# A nanobody against a response regulatory domain

The nanobody covers a largely helical surface of its target, a response regulatory domain-containing protein. Two helices and the neighboring loops present a mixture of nonpolar, aromatic and charged side chains.

Target sequence: MRRCILAIDDSKAIRFLLHTVLGKDYQVVTAPDACSAMFWLAKKNLPDLIIAEPQLPDVQDWELITEFSSSAIYRDIPLIVLSSLDKDATAAKCLKYGIADYYMKPFNPLELSETVQKLLSRVASKLNENEVN

Starting nanobody: QVQLVESGGGVVQPGRSLRLSCAASGFTFSSYDLGWYRQAPGKQRELVAYILYKGRSSRYADSVKGRFTISRDNSKNTMYLQMNSLKPEDTAVYYCARINLSLGGKIYWGQGTQVTVSS

The predicted pose of the binder on its target:
């Protein structure tokens, strides 16, 4: 069973790039805005990893990111932020909301792919650690 | 206690319209995303329409896009589903739902209202 990635970005080019780069190894579901992403999640879908642009046309500020961070289910799903903001603004927001994995646009797709693989491996290791106890 | 009560269902001919209402109580209505689901006989319950708690954006299943409109009135704690150009395929029990993905994605359901579209 292939791992599922939810990729949320209002750029058609970014959604296409993410599907192309990650789609060889993962099931990639793209959403162009927050409401589309929430619609997909409300259909009882659960991704193994989320990639999200926080600046979306239908929410203010980083509201979608804070919903994921505060959720009992989604806060434990790895989240990568792909930000249109500059480095300092992105780093400040990510620190505020406890987000460790982020990239500014433009980004290196190989580095992103490696981060995805690392994060999905870390989740598997965390589950094994809890089961041993 | 969260309560959601649907009304406005009925039997109508194809091409007609219905408006469903969902009266909500027991929670801060304006702080939650809301949706309409439906379940046809022998099928799984499916999401039909979704509206963000800020009321600025809505999303629809492809099968109803352009025909159905979800809306909310936070002053009346009421959500609506305007259903135009109804088809026999729209025959189902319709449920309003409170959706809170921050609390583990738990969905609270009403008891449902029947919509039957037949000639």
């Amino acid at each position: 069973m292939r791992r599922c990635i939810l990729a949320i970005d209002d750029s058609k080019a970014i959604r296409f790039l993410l599907h192309t780069v990650l789609g060889k190894d993962y099931q990639v579901v793209t959403a162009p805005d927050a409401c589309s992403a929430m619609f997909w999640l409300a259909k009882k879908n659960l991704p193994d990893l989320i990639i999200a642009e926080p600046q979306l046309p239908d929410v203010q500020d980083w509201e979608l990111i804070t919903e994921f961070s505060s959720s009992a289910i989604y806060r434990d799903i790895p989240l990568i932020v792909l930000s249109s903001l500059d480095k300092d603004a992105t780093a400040a927001k990510c620190l505020k909301y406890g987000i460790a994995d982020y990239y500014m646009k433009p980004f290196n797709p190989l580095e992103l792919s490696e981060t995805v693989q690392k994060l999905l491996s870390r989740v598997a290791s965390k589950l094994n650690e809890n089961e041993v106890n | 206690q969260v309560q959601l009560v649907e009304s406005g269902g009925g039997v109508v001919q194809p091409g007609r319209s219905l408006r469903l209402s969902c009266a909500a109580s027991g929670f801060t209505f304006s702080s939650y995303d809301l949706g309409w689901y439906r379940q046809a006989p022998g099928k799984q319950r499916e999401l039909v329409a979704y509206i963000l708690y800020k009321g600025r954006s809505s999303r629809y299943a492809d099968s109803v896009k352009g025909r159905f409109t979800i809306s909310r009135d936070n002053s009346k704690n009421t959500m609506y589903l305007q259903m135009n150009s109804l088809k026999p395929e729209d025959t189902a029990v319709y449920y309003c739902a409170r959706i809170n993905l921050s609390l583990g994605g738990k969905i609270y359901w009403g008891q449902g209202t029947q919509v039957t579209v037949s000639s």

All structures are computed, and each effect on binding is judged by calculation rather than measured. Numbering runs sequentially along each chain, not by an antibody scheme. Residues belong to the nanobody unless marked as the target's. Each mutant is made from, and compared with, the baseline, meaning the best design so far.

## CDR2 and CDR3 beside the target's loops

Problem: What do S57L in CDR2 and G104Y in CDR3 do to the starting design?

Solution: The calculation strongly disfavors them. S57 originally rests against target C35 and D58, while G104 grazes target A72 and I73. Larger side chains may not fit, but the mutant has no reliable modelled pose to show this.

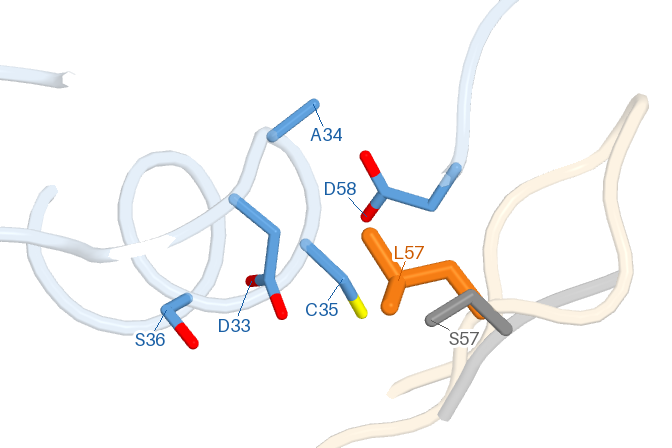
S57L, overlaid on the baseline pose near target C35 and D58, with the old side chain gray, the new one orange and target residues blue. Dashes in these pictures mark polar contacts in a single prediction; the text goes by what most predictions agree on, which may be fewer bonds.

Problem: How does K54N in CDR2 fare with G105N in CDR3?

Solution: This is a large predicted gain and becomes the baseline. Position 54 trades a salt bridge with target E63 for a hydrogen bond to the target D58 backbone, and Y53 now hydrogen-bonds to target E63. N105 lies against target I73, which glycine only brushes, and hydrogen-bonds to target Y74. These polar contacts plausibly outweigh the lost charge pair.

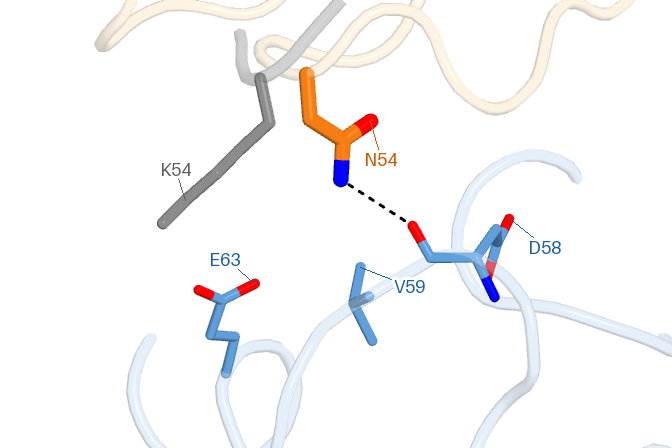
K54N with target D58, V59 and E63.

Problem: What follows from L52F in CDR2 and S102L in CDR3?

Solution: The mutant ranks lower. F52 keeps leucine's contacts with target C35 and D58 and adds target A34, M38 and V59. L102 exchanges serine's hydrogen bond to target E67 for contacts with target S70 and A72. However, N54 and S57 lose their hydrogen bonds to target D58, which may explain the cost.

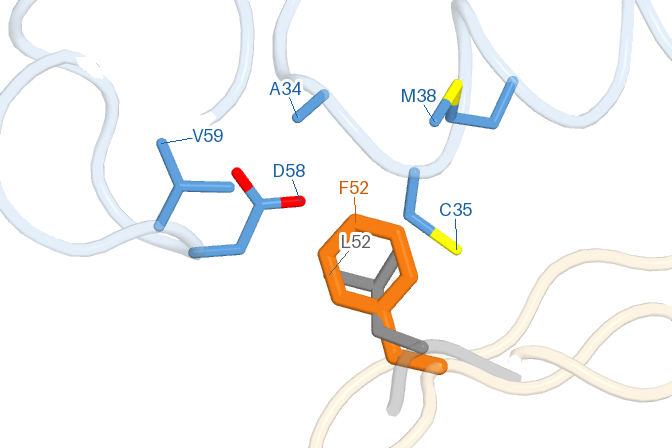
L52F among target A34, C35, M38, D58 and V59.

Problem: How do the adjacent CDR2 mutations L52Q and Y53W rank?

Solution: They rank far lower, and the complex cannot be placed with confidence. Glutamine may be too polar for leucine's place beside target C35, and tryptophan lacks the tyrosine hydroxyl suited to bonding with target E63.

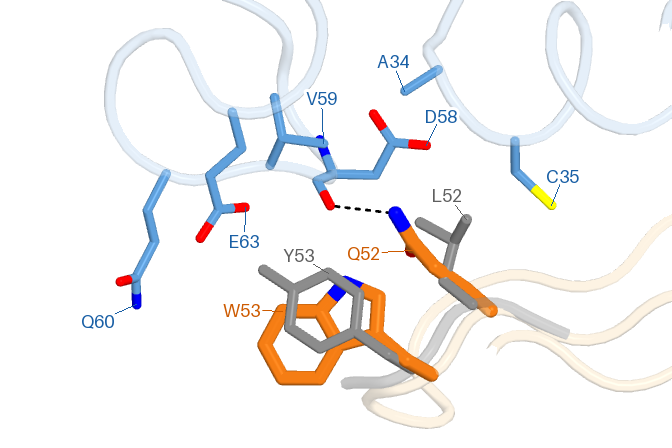
L52Q and Y53W near target C35, D58 and E63.

Problem: What is the effect of Y50G and S57K, both in CDR2?

Solution: Binding is predicted to be much weaker, with no dependable pose. Glycine removes the ring covering target M38, F39 and A42, while lysine replaces a small hydrogen-bond partner of target D58. Either could be responsible.

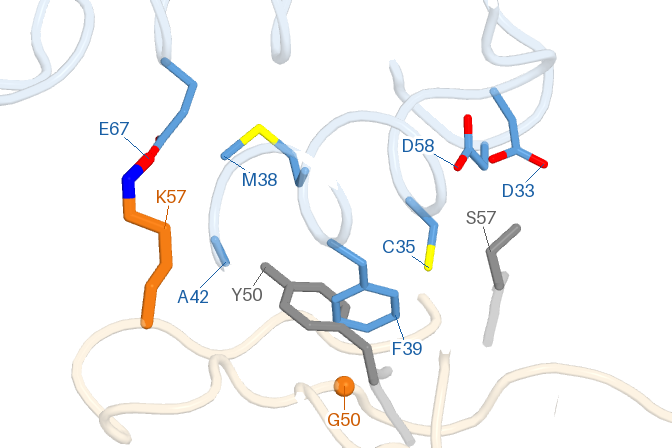
Y50G and S57K near target M38, F39, A42 and D58.

Problem: What if G104N and N105G move the CDR3 asparagine back one place?

Solution: The move is predicted to be neutral and is not kept. The hydrogen bond to target Y74 disappears and N104 only skims target A72, but L103 gains a backbone hydrogen bond to that alanine. Either this compensates, or K54N supplies most of the earlier gain.

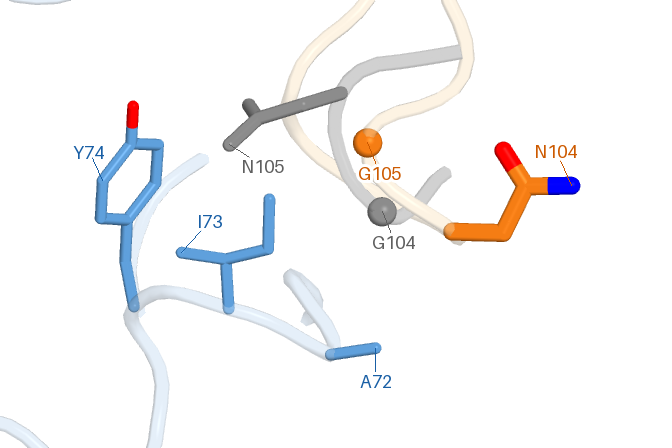
G104N and N105G beside target A72, I73 and Y74.

## The helical face around target M38

Problem: How does the baseline respond to D33Y in CDR1 and R56N in CDR2?

Solution: The result is a large predicted loss. In the baseline, D33 has only glancing contact with target M38, as does R56 with target D58 and Q60. These contacts do not explain the outcome, and the mutant's pose is uncertain.

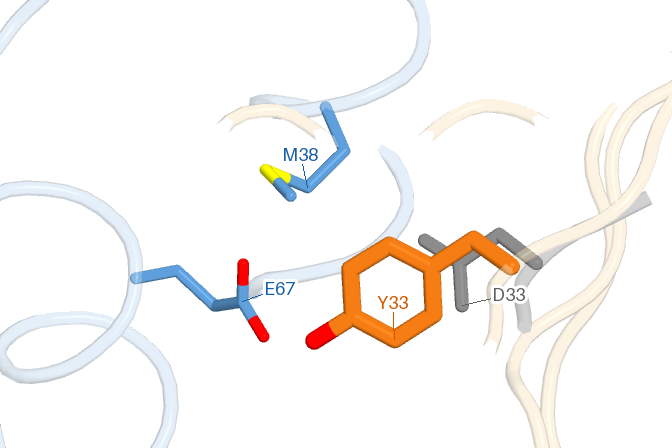
D33Y near target M38 and E67.

Problem: What do N100D and S102F do in CDR3?

Solution: The calculation favors them, and both are carried forward. F102 gives up serine's hydrogen bond to target E67 but nestles among target M38, L64, E67, F68, S71 and Y74, its backbone bonding to target S71. L101 loses target S71 and Y74 and gains target A42. Position 100, previously grazing target E67, has no stable contact, so burial of the ring is the likelier cause, though it is not tested alone.

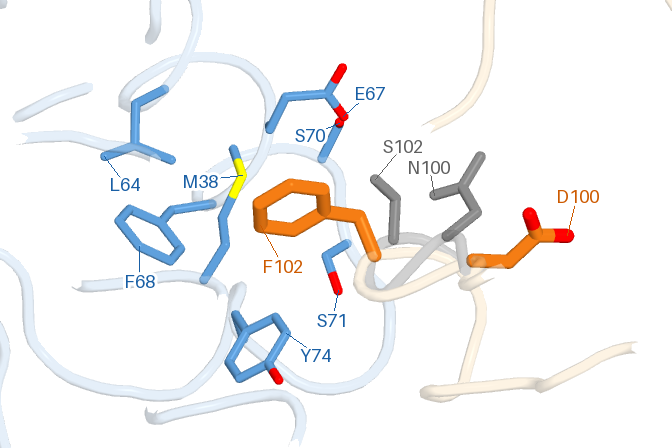
S102F and N100D with target M38, L64, E67, F68 and Y74.

Problem: What happens with R59K in CDR2 and L101D in CDR3?

Solution: They are predicted to be highly deleterious. Of arginine's contacts with target C35, S36 and F39, lysine keeps only the last. D101 abandons leucine's contacts with target M38, L41 and A42, probably because a carboxylate is costly to bury there. The pose shifts, and F102 loses target L64 and some contact with target S71.

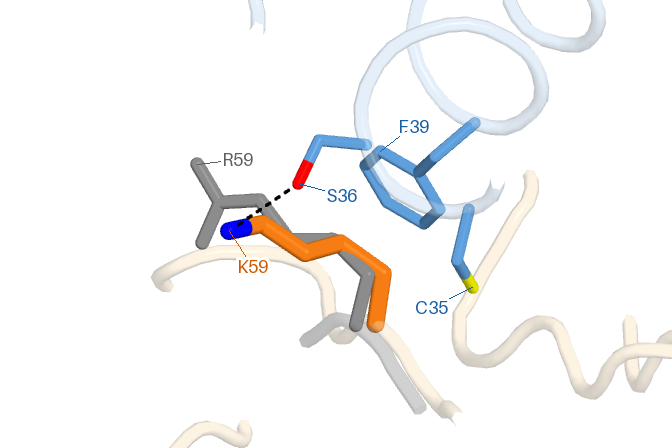
R59K beside target C35, S36 and F39.

Problem: What about R59Q and L101I at the same positions?

Solution: This mutant is predicted to bind more tightly and becomes the baseline. Q59 leaves target C35 but stays against target S36 and F39, hydrogen-bonding to the serine. I101 retains leucine's nonpolar contacts and adds target Y74. Both mutations may contribute.

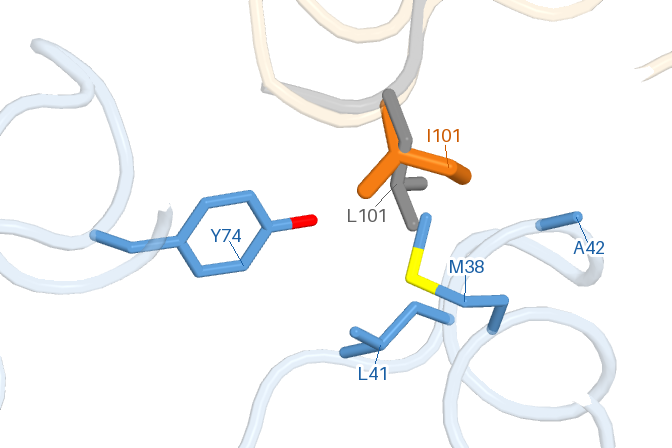
L101I among target M38, L41, A42 and Y74.

Problem: How does L52W in CDR2 combine with F102M in CDR3?

Solution: The pair ranks far lower. W52 reaches target A34, M38 and V59, but positions 52, 54 and 56 all lose contact with target D58. M102 keeps most of phenylalanine's contacts yet misses target L64. Crowding in CDR2 and a less filled pocket are both plausible causes.

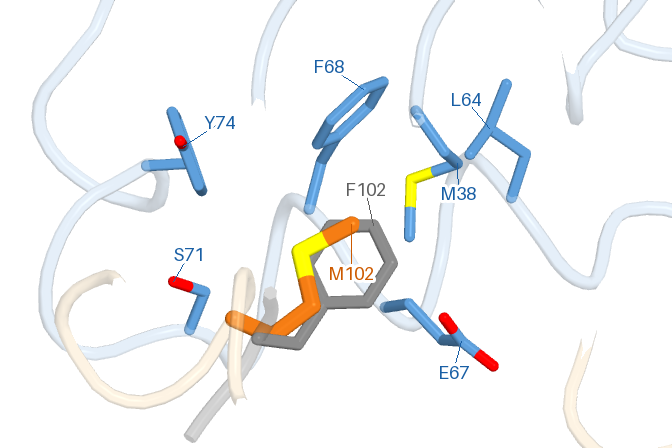
F102M with target M38, L64, F68 and Y74.

Problem: What results from Y53N in CDR2 and F102G in CDR3?

Solution: A large loss is predicted. N53 no longer reaches target E63, and glycine vacates phenylalanine's pocket, merely brushing target S71 and A72. I101 also loses target L41 and A42, suggesting that the ring helps seat its neighbor.

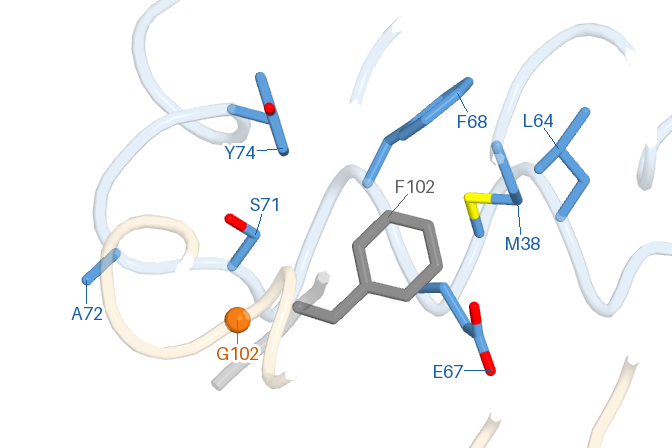
F102G with target M38, L64, F68, S71 and A72.

## CDR2 along target C35, S36 and F39

Problem: Where does the CDR2 pair Y50G and L52F rank?

Solution: It falls far below the baseline, without a trustworthy pose. The tyrosine ring over target M38, F39 and A42 is gone, and a bulkier residue replaces leucine beside target C35 and D58. Both Y50G mutants lack a clear pose, which suggests that Y50 is an anchor.

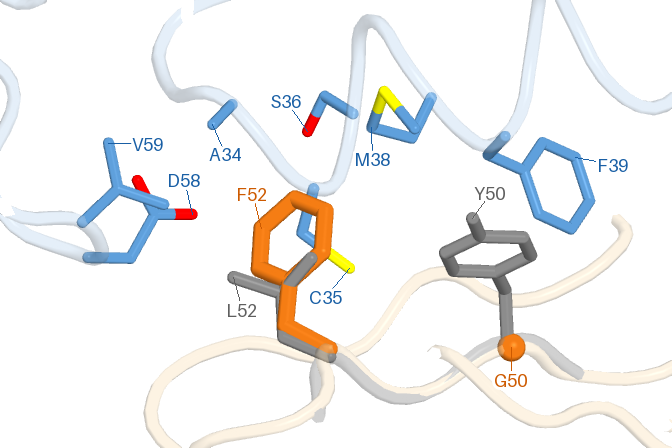
L52F and Y50G, overlaid on the baseline pose near target C35, M38, F39 and D58.

Problem: What does Y53N do alongside S58F, also in CDR2?

Solution: Weaker binding is predicted. Position 58 hardly meets target C35 with either side chain, whereas N53 again loses the hydrogen bond and packing with target E63. That loss is the more evident explanation.

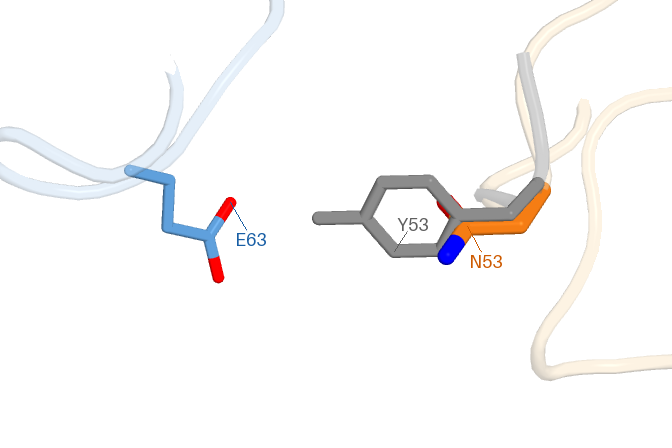
Y53N beside target E63.

Problem: How do L52H and S58Y fare in CDR2?

Solution: They are strongly disfavored by the calculation. H52 only grazes target C35 and M38, giving up leucine's packing, and position 58 remains peripheral. N54 and R56 lose target D58, and Y53 loses its packing against target E63. New contacts from Y37 and Y50 apparently cannot compensate.

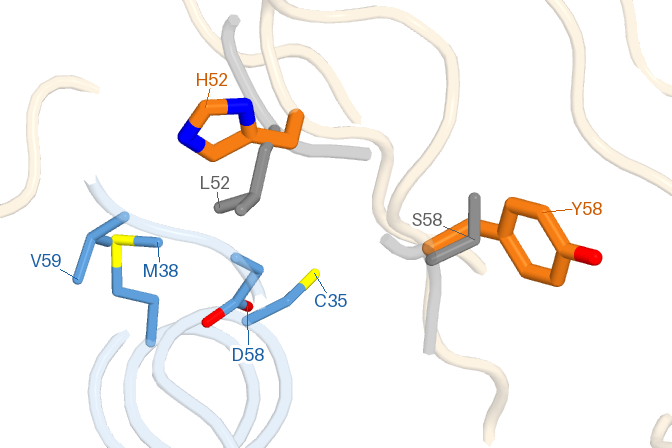
L52H and S58Y near target C35, M38, D58 and V59.

Problem: What is expected of Q59L in CDR2 with I101V in CDR3?

Solution: The pair is predicted to be deleterious. L59 still touches target S36 and F39 but cannot form glutamine's hydrogen bond. V101 meets the same residues as isoleucine, perhaps less snugly. Framework L47 also loses target K43, although N105 gains a hydrogen bond to the target L41 backbone.

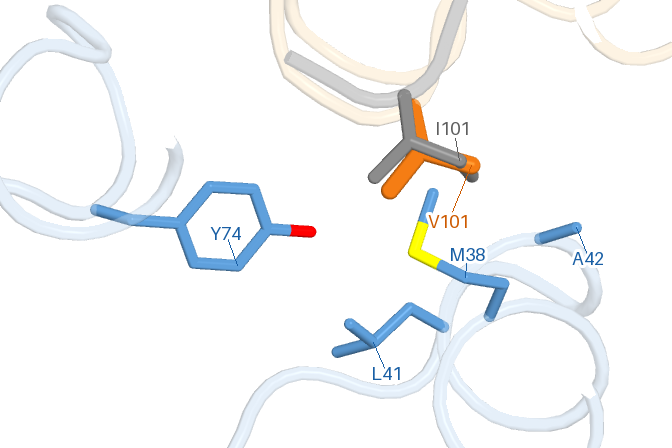
I101V among target M38, L41, A42 and Y74.

Problem: What if Q59L is paired with R56L in CDR2?

Solution: The predicted loss is large. L56 lies against target D58 as arginine does, but without a complementary charge, and L59 again lacks the hydrogen bond to target S36. Packing alone seems insufficient at these polar sites.

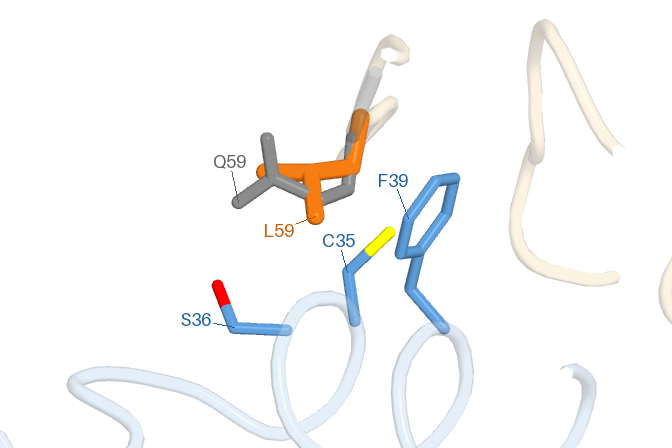
Q59L beside target C35, S36 and F39.

## The whole interface

The highest-ranked design carries K54N, R59Q, N100D, L101I, S102F and G105N, and is predicted to bind much more tightly than the start.

Final sequence: QVQLVESGGGVVQPGRSLRLSCAASGFTFSSYDLGWYRQAPGKQRELVAYILYNGRSSQYADSVKGRFTISRDNSKNTMYLQMNSLKPEDTAVYYCARIDIFLGNKIYWGQGTQVTVSS

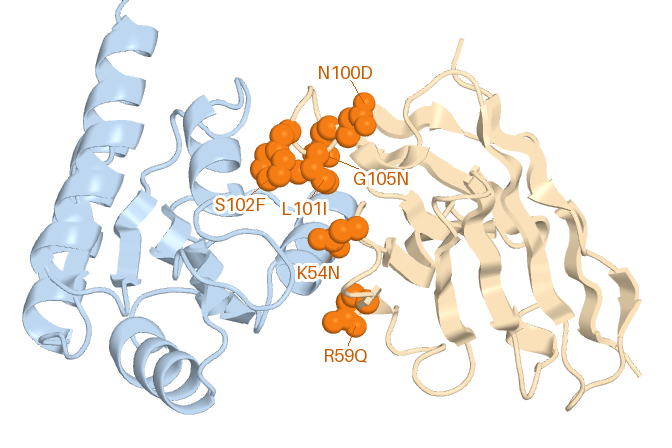
The final complex, with the target pale blue, the nanobody pale orange and side chains that differ from the start as orange spheres.

Because the mutations come in pairs, preferences at single positions are inferences. The predictions favor a nonpolar center around target M38: aromatic Y50, branched aliphatic I101, and a phenylalanine at 102 that reaches target L64 and F68. Beside it they favor leucine at 52 against target C35, and polar partners around the rim: Y53 for target E63, N54, R56 and S57 for target D58, and Q59 for target S36.

They disfavor mutants that strip the rings from 50, 53 or 102, put a charge at 101, make 52 bulkier or polar, or replace the polar rim with leucine. Added contacts tend not to pay when they come with the loss of hydrogen bonds to target D58.